# Designing an antibody Fv against PqqA binding protein

The target is PqqA binding protein from Hyphomicrobiales: MSGEAPPLSPAVVPRLPRGVRFSRDEARGRFVLLAPERILEPDEIAVEILRRIDGEATLGEIVDQLARDFAAPREEVAADVEEFLRGLNEKGMIEL

The starting Fv, numbered sequentially along each chain: VH: QVQLQESGPGLVKPSQTLSLTCTVSAYDDDYYYEWNWIRQHPGKGLEWIGYIDDEENTEYNPSLKSRVTISRDTSKNQFSLKLSSVTAADTAVYYCARQHGNGKFSSWGQGTTLTVSS VL: DIQMTQSPSSLSASVGDRVTITCRASQNIYFDLAWYQQKPGKVPKPLIYSADILASGVPSRFSGSGSGTDFTLTISSLQPEDVATYFCHQSYSYPYTFGAGTKLELK

Co-folded model of the target and the binder:
Amino acid sequence: MSGEAPPLSPAVVPRLPRGVRFSRDEARGRFVLLAPERILEPDEIAVEILRRIDGEATLGEIVDQLARDFAAPREEVAADVEEFLRGLNEKGMIEL
Amino acid sequence: QVQLQESGPGLVKPSQTLSLTCTVSAYDDDYYYEWNWIRQHPGKGLEWIGYIDDEENTEYNPSLKSRVTISRDTSKNQFSLKLSSVTAADTAVYYCARQHGNGKFSSWGQGTTLTVSS
Amino acid sequence: DIQMTQSPSSLSASVGDRVTITCRASQNIYFDLAWYQQKPGKVPKPLIYSADILASGVPSRFSGSGSGTDFTLTISSLQPEDVATYFCHQSYSYPYTFGAGTKLELK
């Protein structure tokens, strides 16, 4: 790997870059993440993370909301969200 | 934070074309947005008119589609509404609003009142 | 067009009351529902988006629930500053449509 990503600050504001859209597939009533060269179908957990990405909420706020709404340990939620966001960032599908 | 401001005439005569402009403090090329026109009739609810997005795709309310054009002037950080053949039924407060892909209208202009009167 | 039916059309409540406002979509809109607050002479302000996500800066006494066709906005303990008209809005299908609004007043 050509370098390590720094730890994500809870103050970072995740954003979908231009050309990337989180959208519904009207025919099937489920969500897709669309990019110029690929389409990803996020699983149920990924959908819940992506629903909260609005270019205004911080990572800390997203994690707080998810931990509360799913009654899950905050530390585990933070780790899962960060892993998901880094994976998308490596694919050029989110800005951190 | 983005700021939106409507400008246009306050009074228009029947059968004329309403032309409104929304000035945006800065377009954000890093995120996809839909730039909407919404109106609110006196004492009534909100009616979506249509949008133009950052790729200049448009969608219009079918009830207005034959009379509506929404366009963008990238050199001036503006998008505009033209509504032709206005009648008294078009009297309303007109808002421009930025919409996120999650459906949220996060930023609204202050609104501009249009009165259609002979 | 997807019709958004709000209930009640108006409502009076006392400070501290739990208030619920409902919105019903004429067809499945999944989670594509938002709630807005509009005070007299002011622009609408987002409260809830994606059915149950609290917008930034909105007090935690506000919450949203529901999916599909039936949605609820709840104010857990009404405050005087919550006097306003509340609108729901669907962004699932064109044309985007709003509910007719619920006017909330203090007793």
């Amino acid at each position: 790997m050509s370098g390590e990503a720094p730890p994500l600050s809870p103050a970072v504001v995740p954003r979908l870059p231009r050309g990337v859209r989180f959208s519904r597939d009207e025919a099937r009533g489920r969500f897709v993440l669309l990019a110029p060269e690929r389409i990803l179908e996020p699983d149920e957990i990924a959908v819940e993370i992506l629903r909260r990405i609005d270019g205004e909420a911080t990572l800390g706020e997203i994690v707080d909301q998810l931990a509360r709404d799913f009654a899950a340990p905050r530390e585990e939620v933070a780790a899962d969200v960060e892993e998901f966001l880094r994976g998308l960032n490596e694919k050029g599908m989110i800005e951190l | 934070q983005v700021q939106l401001q409507e400008s246009g005439p306050g009074l228009v005569k029947p059968s004329q074309t309403l032309s409104l402009t929304c000035t945006v403090s800065a377009y954000d090329d890093d995120y996809y947005y839909e730039w909407n026109w919404i109106r609110q009739h006196p004492g009534k609810g909100l009616e979506w008119i249509g949008y133009i997005d950052d790729e200049e795709n448009t969608e219009y309310n079918p009830s207005l589609k034959s009379r509506v054009t929404i366009s963008r002037d990238t050199s001036k950080n503006q998008f505009s509404l033209k509504l032709s053949s206005v009648t008294a039924a078009d009297t309303a407060v007109y808002y421009c609003a930025r919409q996120h892909g999650n459906g949220k209208f996060s930023s609204w202009g202050q609104g501009t009142t249009l009165t259609v009167s002979s | 067009d997807i019709q958004m039916t709000q209930s009640p059309s108006s409502l009076s409540a006392s400070v501290g009351d739990r208030v619920t406002i409902t919105c019903r979509a004429s067809q499945n809109i999944y989670f594509d529902l938002a709630w807005y607050q509009q005070k007299p002479g002011k622009v609408p302000k987002p409260l809830i988006y994606s059915a149950d996500i609290l917008a930034s800066g909105v007090p935690s006494r506000f919450s949203g629930s529901g999916s599909g066709t039936d949605f609820t906005l709840t104010i857990s303990s009404l405050q005087p500053e919550d006097v306003a008209t509340y609108f729901c809005h669907q962004s699932y299908s064109y044309p985007y449509t709003f509910g007719a609004g619920t006017k909330l007043e203090l007793k």

All structures here are computed, so every effect on binding is a prediction rather than a measurement.

## CDR-L3 and the heavy-chain loops

What does VL S91H/S93N do at two CDR-L3 serines that have no lasting contact with the target? The pair is predicted to be neutral, and the starting design remains the baseline, the best design so far. Neither new side chain finds a steady partner, which probably explains the indifference.

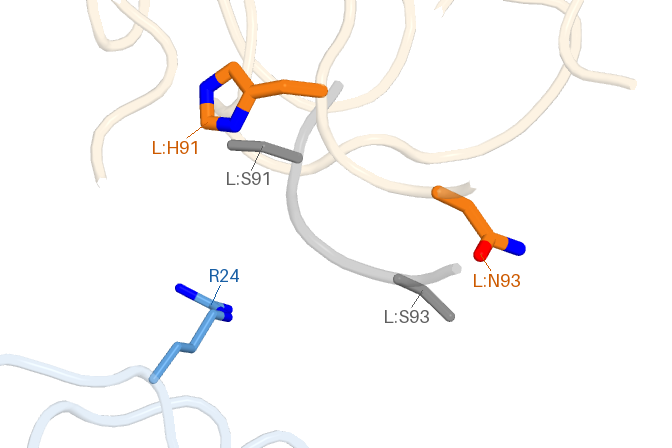
VL S91H/S93N near target R24, with old side chains in gray, new ones in orange and the target in blue. In every panel, a dashed line is a polar contact in that particular model; the text goes by what most predictions agree on, which may be fewer bonds.

VH Y32, in CDR-H1, lies against target R21 and hydrogen-bonds to it, so how does VH Y32W fare? It underperforms in silico and is dropped. The variant cannot be placed reliably on the target, so poor accommodation of the larger ring is only a guess.

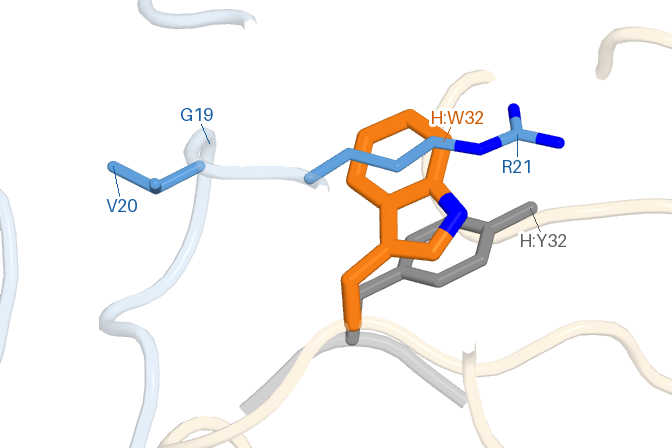
VH Y32W beside target G19, V20 and R21.

What follows from VH K104L, at a CDR-H3 lysine that forms salt bridges with target D54 and E56? The substitution is predicted to destabilize the complex, so lysine stays. No dependable structure emerges, but leucine cannot pair with either acid and may offer nothing in return.

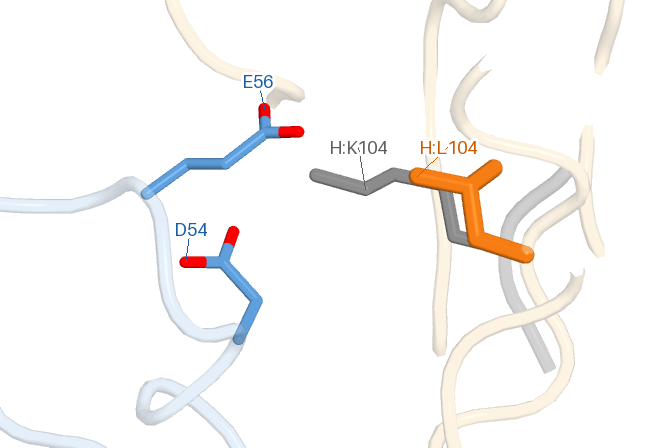
VH K104L with target D54 and E56.

## Around the target's arginines

In CDR-L2, VL I53 rests on target R51 and R52 while VL L54 grazes target Q65; what if they trade places in VL I53L/L54I? This step is computed to be unfavorable and is discarded. Its contacts are uncertain. Since the two amino acids are isomers, shape probably matters, though neither substitution can be blamed alone.

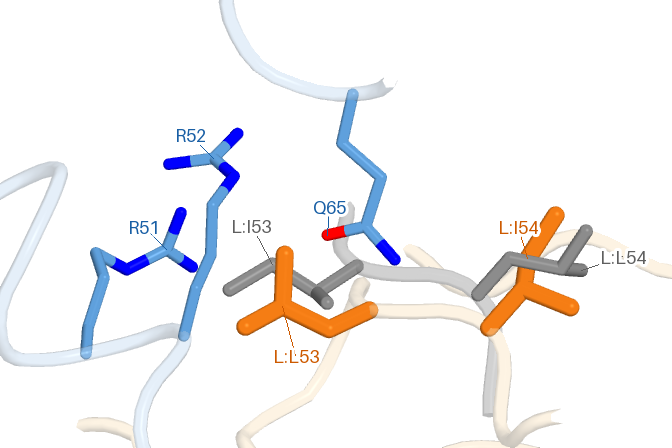
VL I53L/L54I alongside target R51, R52 and Q65.

How does VH E34T affect the design, given that this CDR-H1 glutamate forms a salt bridge with target R21? It is predicted to be harmless but brings no gain, so the baseline stands. Threonine makes no persistent contact. The bridge seems to add little, perhaps because pairing charges also means stripping water from them.

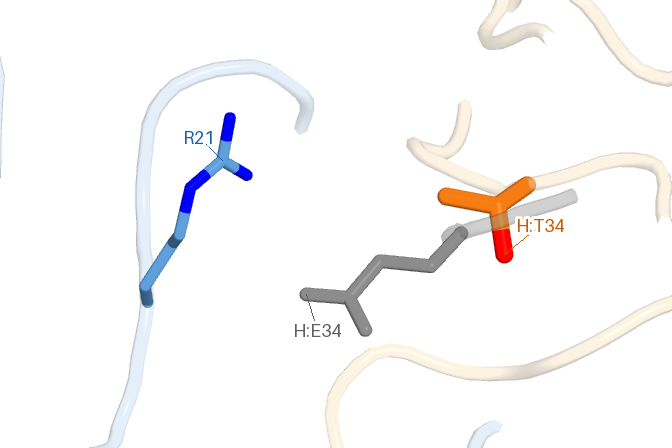
VH E34T next to target R21.

What about VH Y32V with VL Y92P, replacing the tyrosine on target R21 and a CDR-L3 tyrosine that brushes target R24 and E26? The combination is predicted to be neutral and is not carried forward. VH V32 settles against target R18, while VL P92 has no regular partner. An aromatic ring at VH position 32 appears dispensable, at least in this pairing.

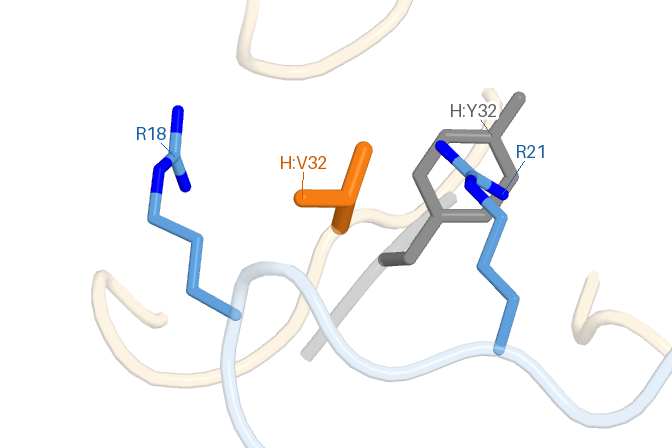
VH Y32V with target R18 and R21.

How does VL I53Q perform, putting an amide where isoleucine meets target R51 and R52? It is predicted to be deleterious, and isoleucine is retained. The model leaves the new contacts unresolved. Arginine has a hydrocarbon stem beneath its charged tip, and glutamine may cover that surface less well.

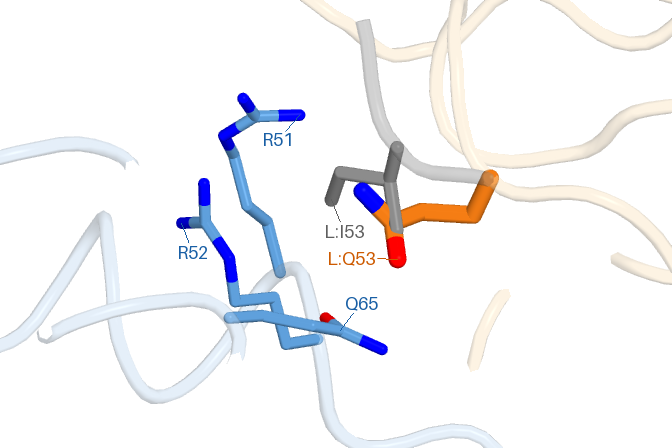
VL I53Q near target R51, R52 and Q65.

What happens when VL I53D exchanges the same isoleucine, lying on target R51 and R52, for an acid? The variant underperforms in silico and is set aside. It has no trustworthy bound arrangement, but any attraction to the arginines apparently fails to make up for the nonpolar side chain.

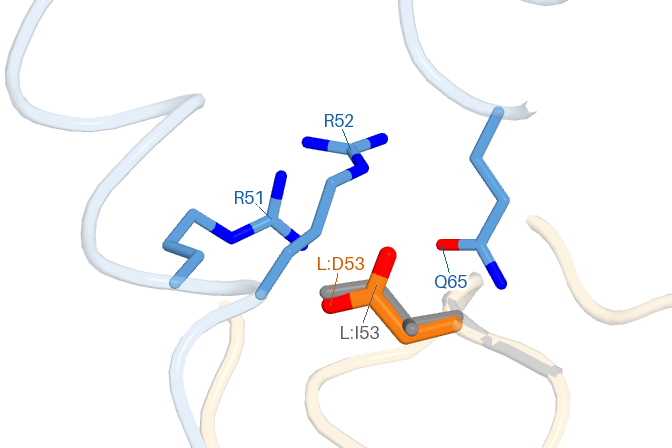
VL I53D, overlaid on the earlier design's pose, with target R51, R52 and Q65.

And VL I53T, which keeps isoleucine's beta branching at the contact with target R51 and R52? It is predicted to be harmful, leaving the starting design as the baseline. The geometry is again unclear. Threonine is smaller and more polar, so the position seems to need nonpolar bulk, which branching alone cannot supply.

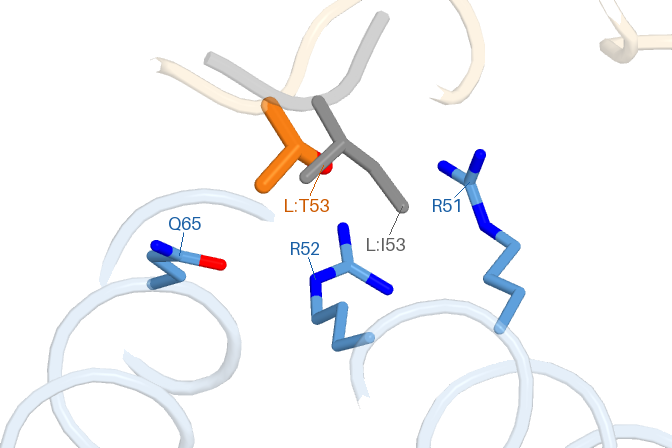
VL I53T beside target R51, R52 and Q65.

## CDR-H1 and CDR-H2 along target R15 to R21

What comes of VH E55L, at a CDR-H2 glutamate with no consistent target partner? It is predicted to stabilize the complex greatly and becomes the baseline.

Leucine now lies against target R18 and G19. Elsewhere, VH Y32 gains packing with target L16 and V20, plus a hydrogen bond between its backbone and that of target L16. A plausible reading is that leucine suits the arginine stem and the exposed backbone at glycine, helping neighboring CDR-H1 seat against the same loop.

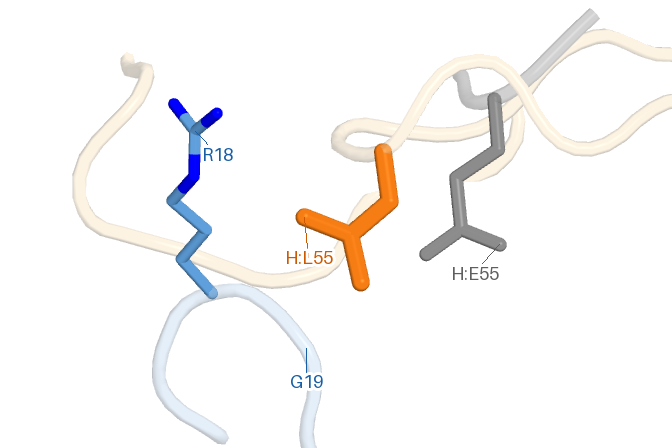
VH E55L with target R18 and G19.

With VH Y32 now touching target L16, V20 and R21, and VL S93 skimming target E26, what does VH Y32F with VL S93E do? This step is computed to be strongly unfavorable and is not kept. No reliable structure shows why. Losing the tyrosine hydroxyl could matter, as could placing an acid near target E26, and the two effects cannot be separated.

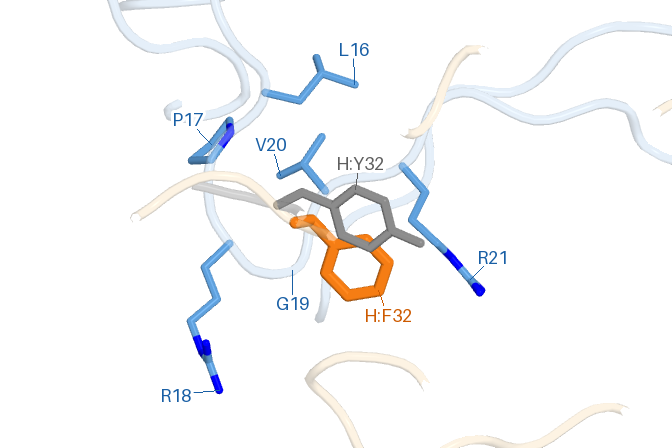
VH Y32F along the target stretch from L16 to R21.

How does VH Y31L fare, replacing a CDR-H1 ring that leans on target R15 and E95? It outperforms the baseline in silico and is carried forward. Leucine keeps both partners, and VL Y49 gains a hydrogen bond to the backbone of target R52. The smaller side chain may let the Fv sit more comfortably, although its own contacts do not explain the gain.

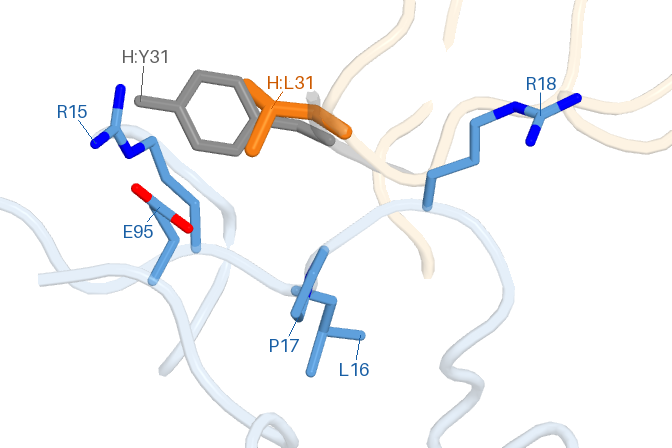
VH Y31L among target R15, L16, P17, R18 and E95.

What if VH L55E now restores glutamate where leucine covers target R18 and G19? The reversal is predicted to be highly deleterious, so leucine remains. Glutamate forms a salt bridge with target R21, but the leucine packing disappears, as does a hydrogen bond from VH D54 to the backbone of target G19. Close fit against this loop appears to be worth more than an added charge pair.

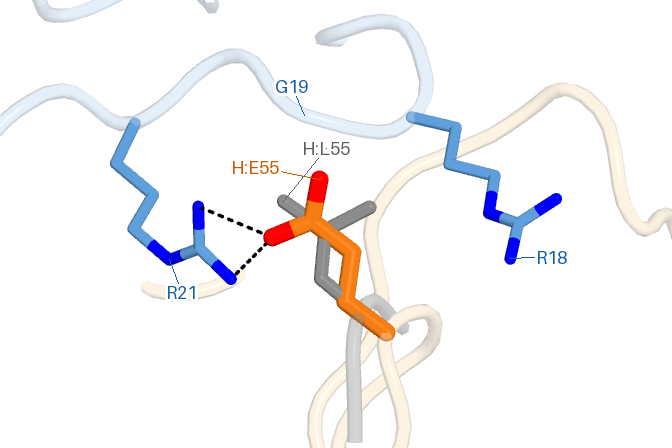
VH L55E near target R18, G19 and R21.

VH Y32 touches target L16 and R21 and shares a backbone hydrogen bond with the former, so what is the effect of VH Y32G? It is predicted to be neutral, and the baseline keeps tyrosine.

Glycine bonds backbone to backbone with target L16 and P17. VH E34 gains packing and a salt bridge with target R21, and VH R98 pairs with target E56. Meanwhile, VH K104 loses its bridges to target D54 and E56, and VL Y49 loses its bond to target R52. These shifts may roughly cancel.

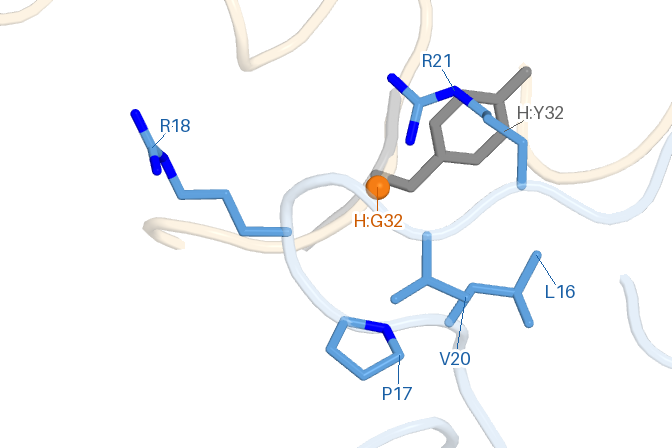
VH Y32G with target L16, P17, R18, V20 and R21.

## The surface around target R51 and D54

What does VL Y49E do to a framework position whose tyrosine rests on target D54 and hydrogen-bonds to both it and the backbone of target R52? It is predicted to destabilize the complex severely and is rejected. Glutamate still touches target D54 but makes neither hydrogen bond. That loss, together with repulsion between neighboring acids, is the likely cause.

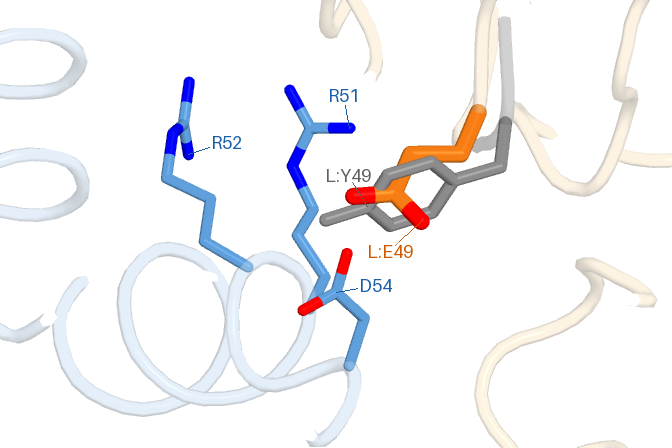
VL Y49E beside target R51, R52 and D54.

How does VH K104P with VL F31W perform, changing the lysine paired with target D54 and E56 and a CDR-L1 ring lying on target F31 and R51? The pair is predicted to be beneficial and joins the baseline.

Tryptophan keeps the old ring's partners and also reaches target V47, while proline only grazes target D54. VH R98 forms a salt bridge with target E56, VH Y33 hydrogen-bonds to target R15, and VH H100 meets target I53. Packing is lost between VL Y30 and target G29, and between VL Y92 and target R24. The broader ring may cover more nonpolar surface, and proline may reshape CDR-H3, but neither can take the credit alone.

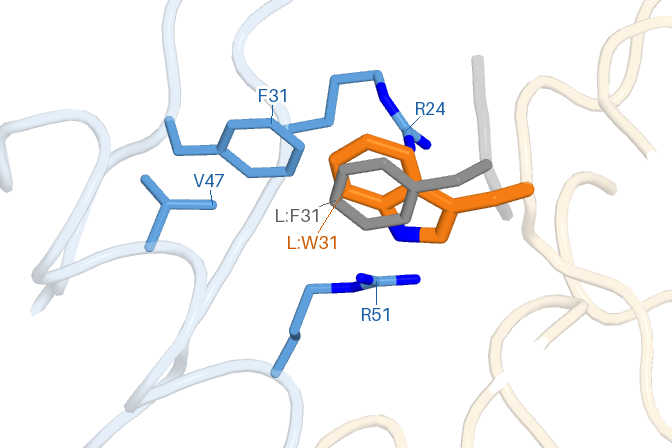
VL F31W among target R24, F31, V47 and R51.

## The whole interface

The best design combines VH Y31L/E55L/K104P with VL F31W and far outperforms the start in silico: VH: QVQLQESGPGLVKPSQTLSLTCTVSAYDDDLYYEWNWIRQHPGKGLEWIGYIDDLENTEYNPSLKSRVTISRDTSKNQFSLKLSSVTAADTAVYYCARQHGNGPFSSWGQGTTLTVSS VL: DIQMTQSPSSLSASVGDRVTITCRASQNIYWDLAWYQQKPGKVPKPLIYSADILASGVPSRFSGSGSGTDFTLTISSLQPEDVATYFCHQSYSYPYTFGAGTKLELK

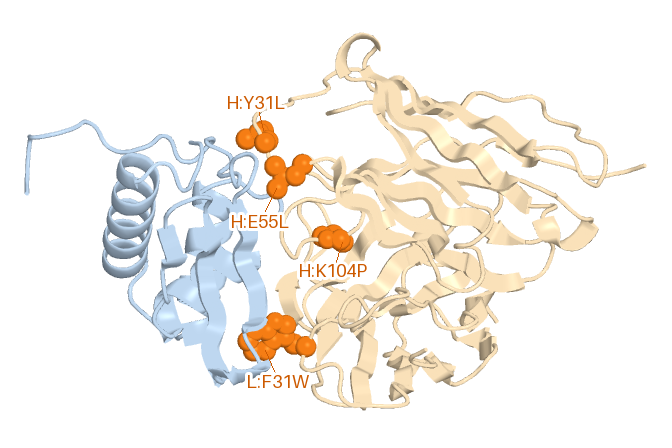
The final complex, with the target in pale blue, the binder in pale orange and side chains that differ from the start as orange spheres.

Along target R15 to R21, the predictions favor leucine at VH position 31 and especially at VH position 55. Backbone hydrogen bonds from VH D30 and Y32 accompany that packing, and VH position 32 tolerates glycine. Around target R51 and D54, they favor isoleucine at VL position 53 and a hydrogen-bonding tyrosine at VL position 49, with VL W31 and VH P104 supported only as a pair.

The final model, which is confident, also has VH H100 spanning both regions. It pairs VH D53 and D54 with target R21, VH R98 with target E56, VL D32 with target R24, and VL D52 with target R51, though no step tests these positions.

The predictions argue against acids at VH position 55 and VL positions 49 and 53, other polar replacements for VL I53, tryptophan at VH position 32, and leucine at VH position 104. Although this surface is rich in arginine, they favor close nonpolar packing over added negative charge at the sites tested.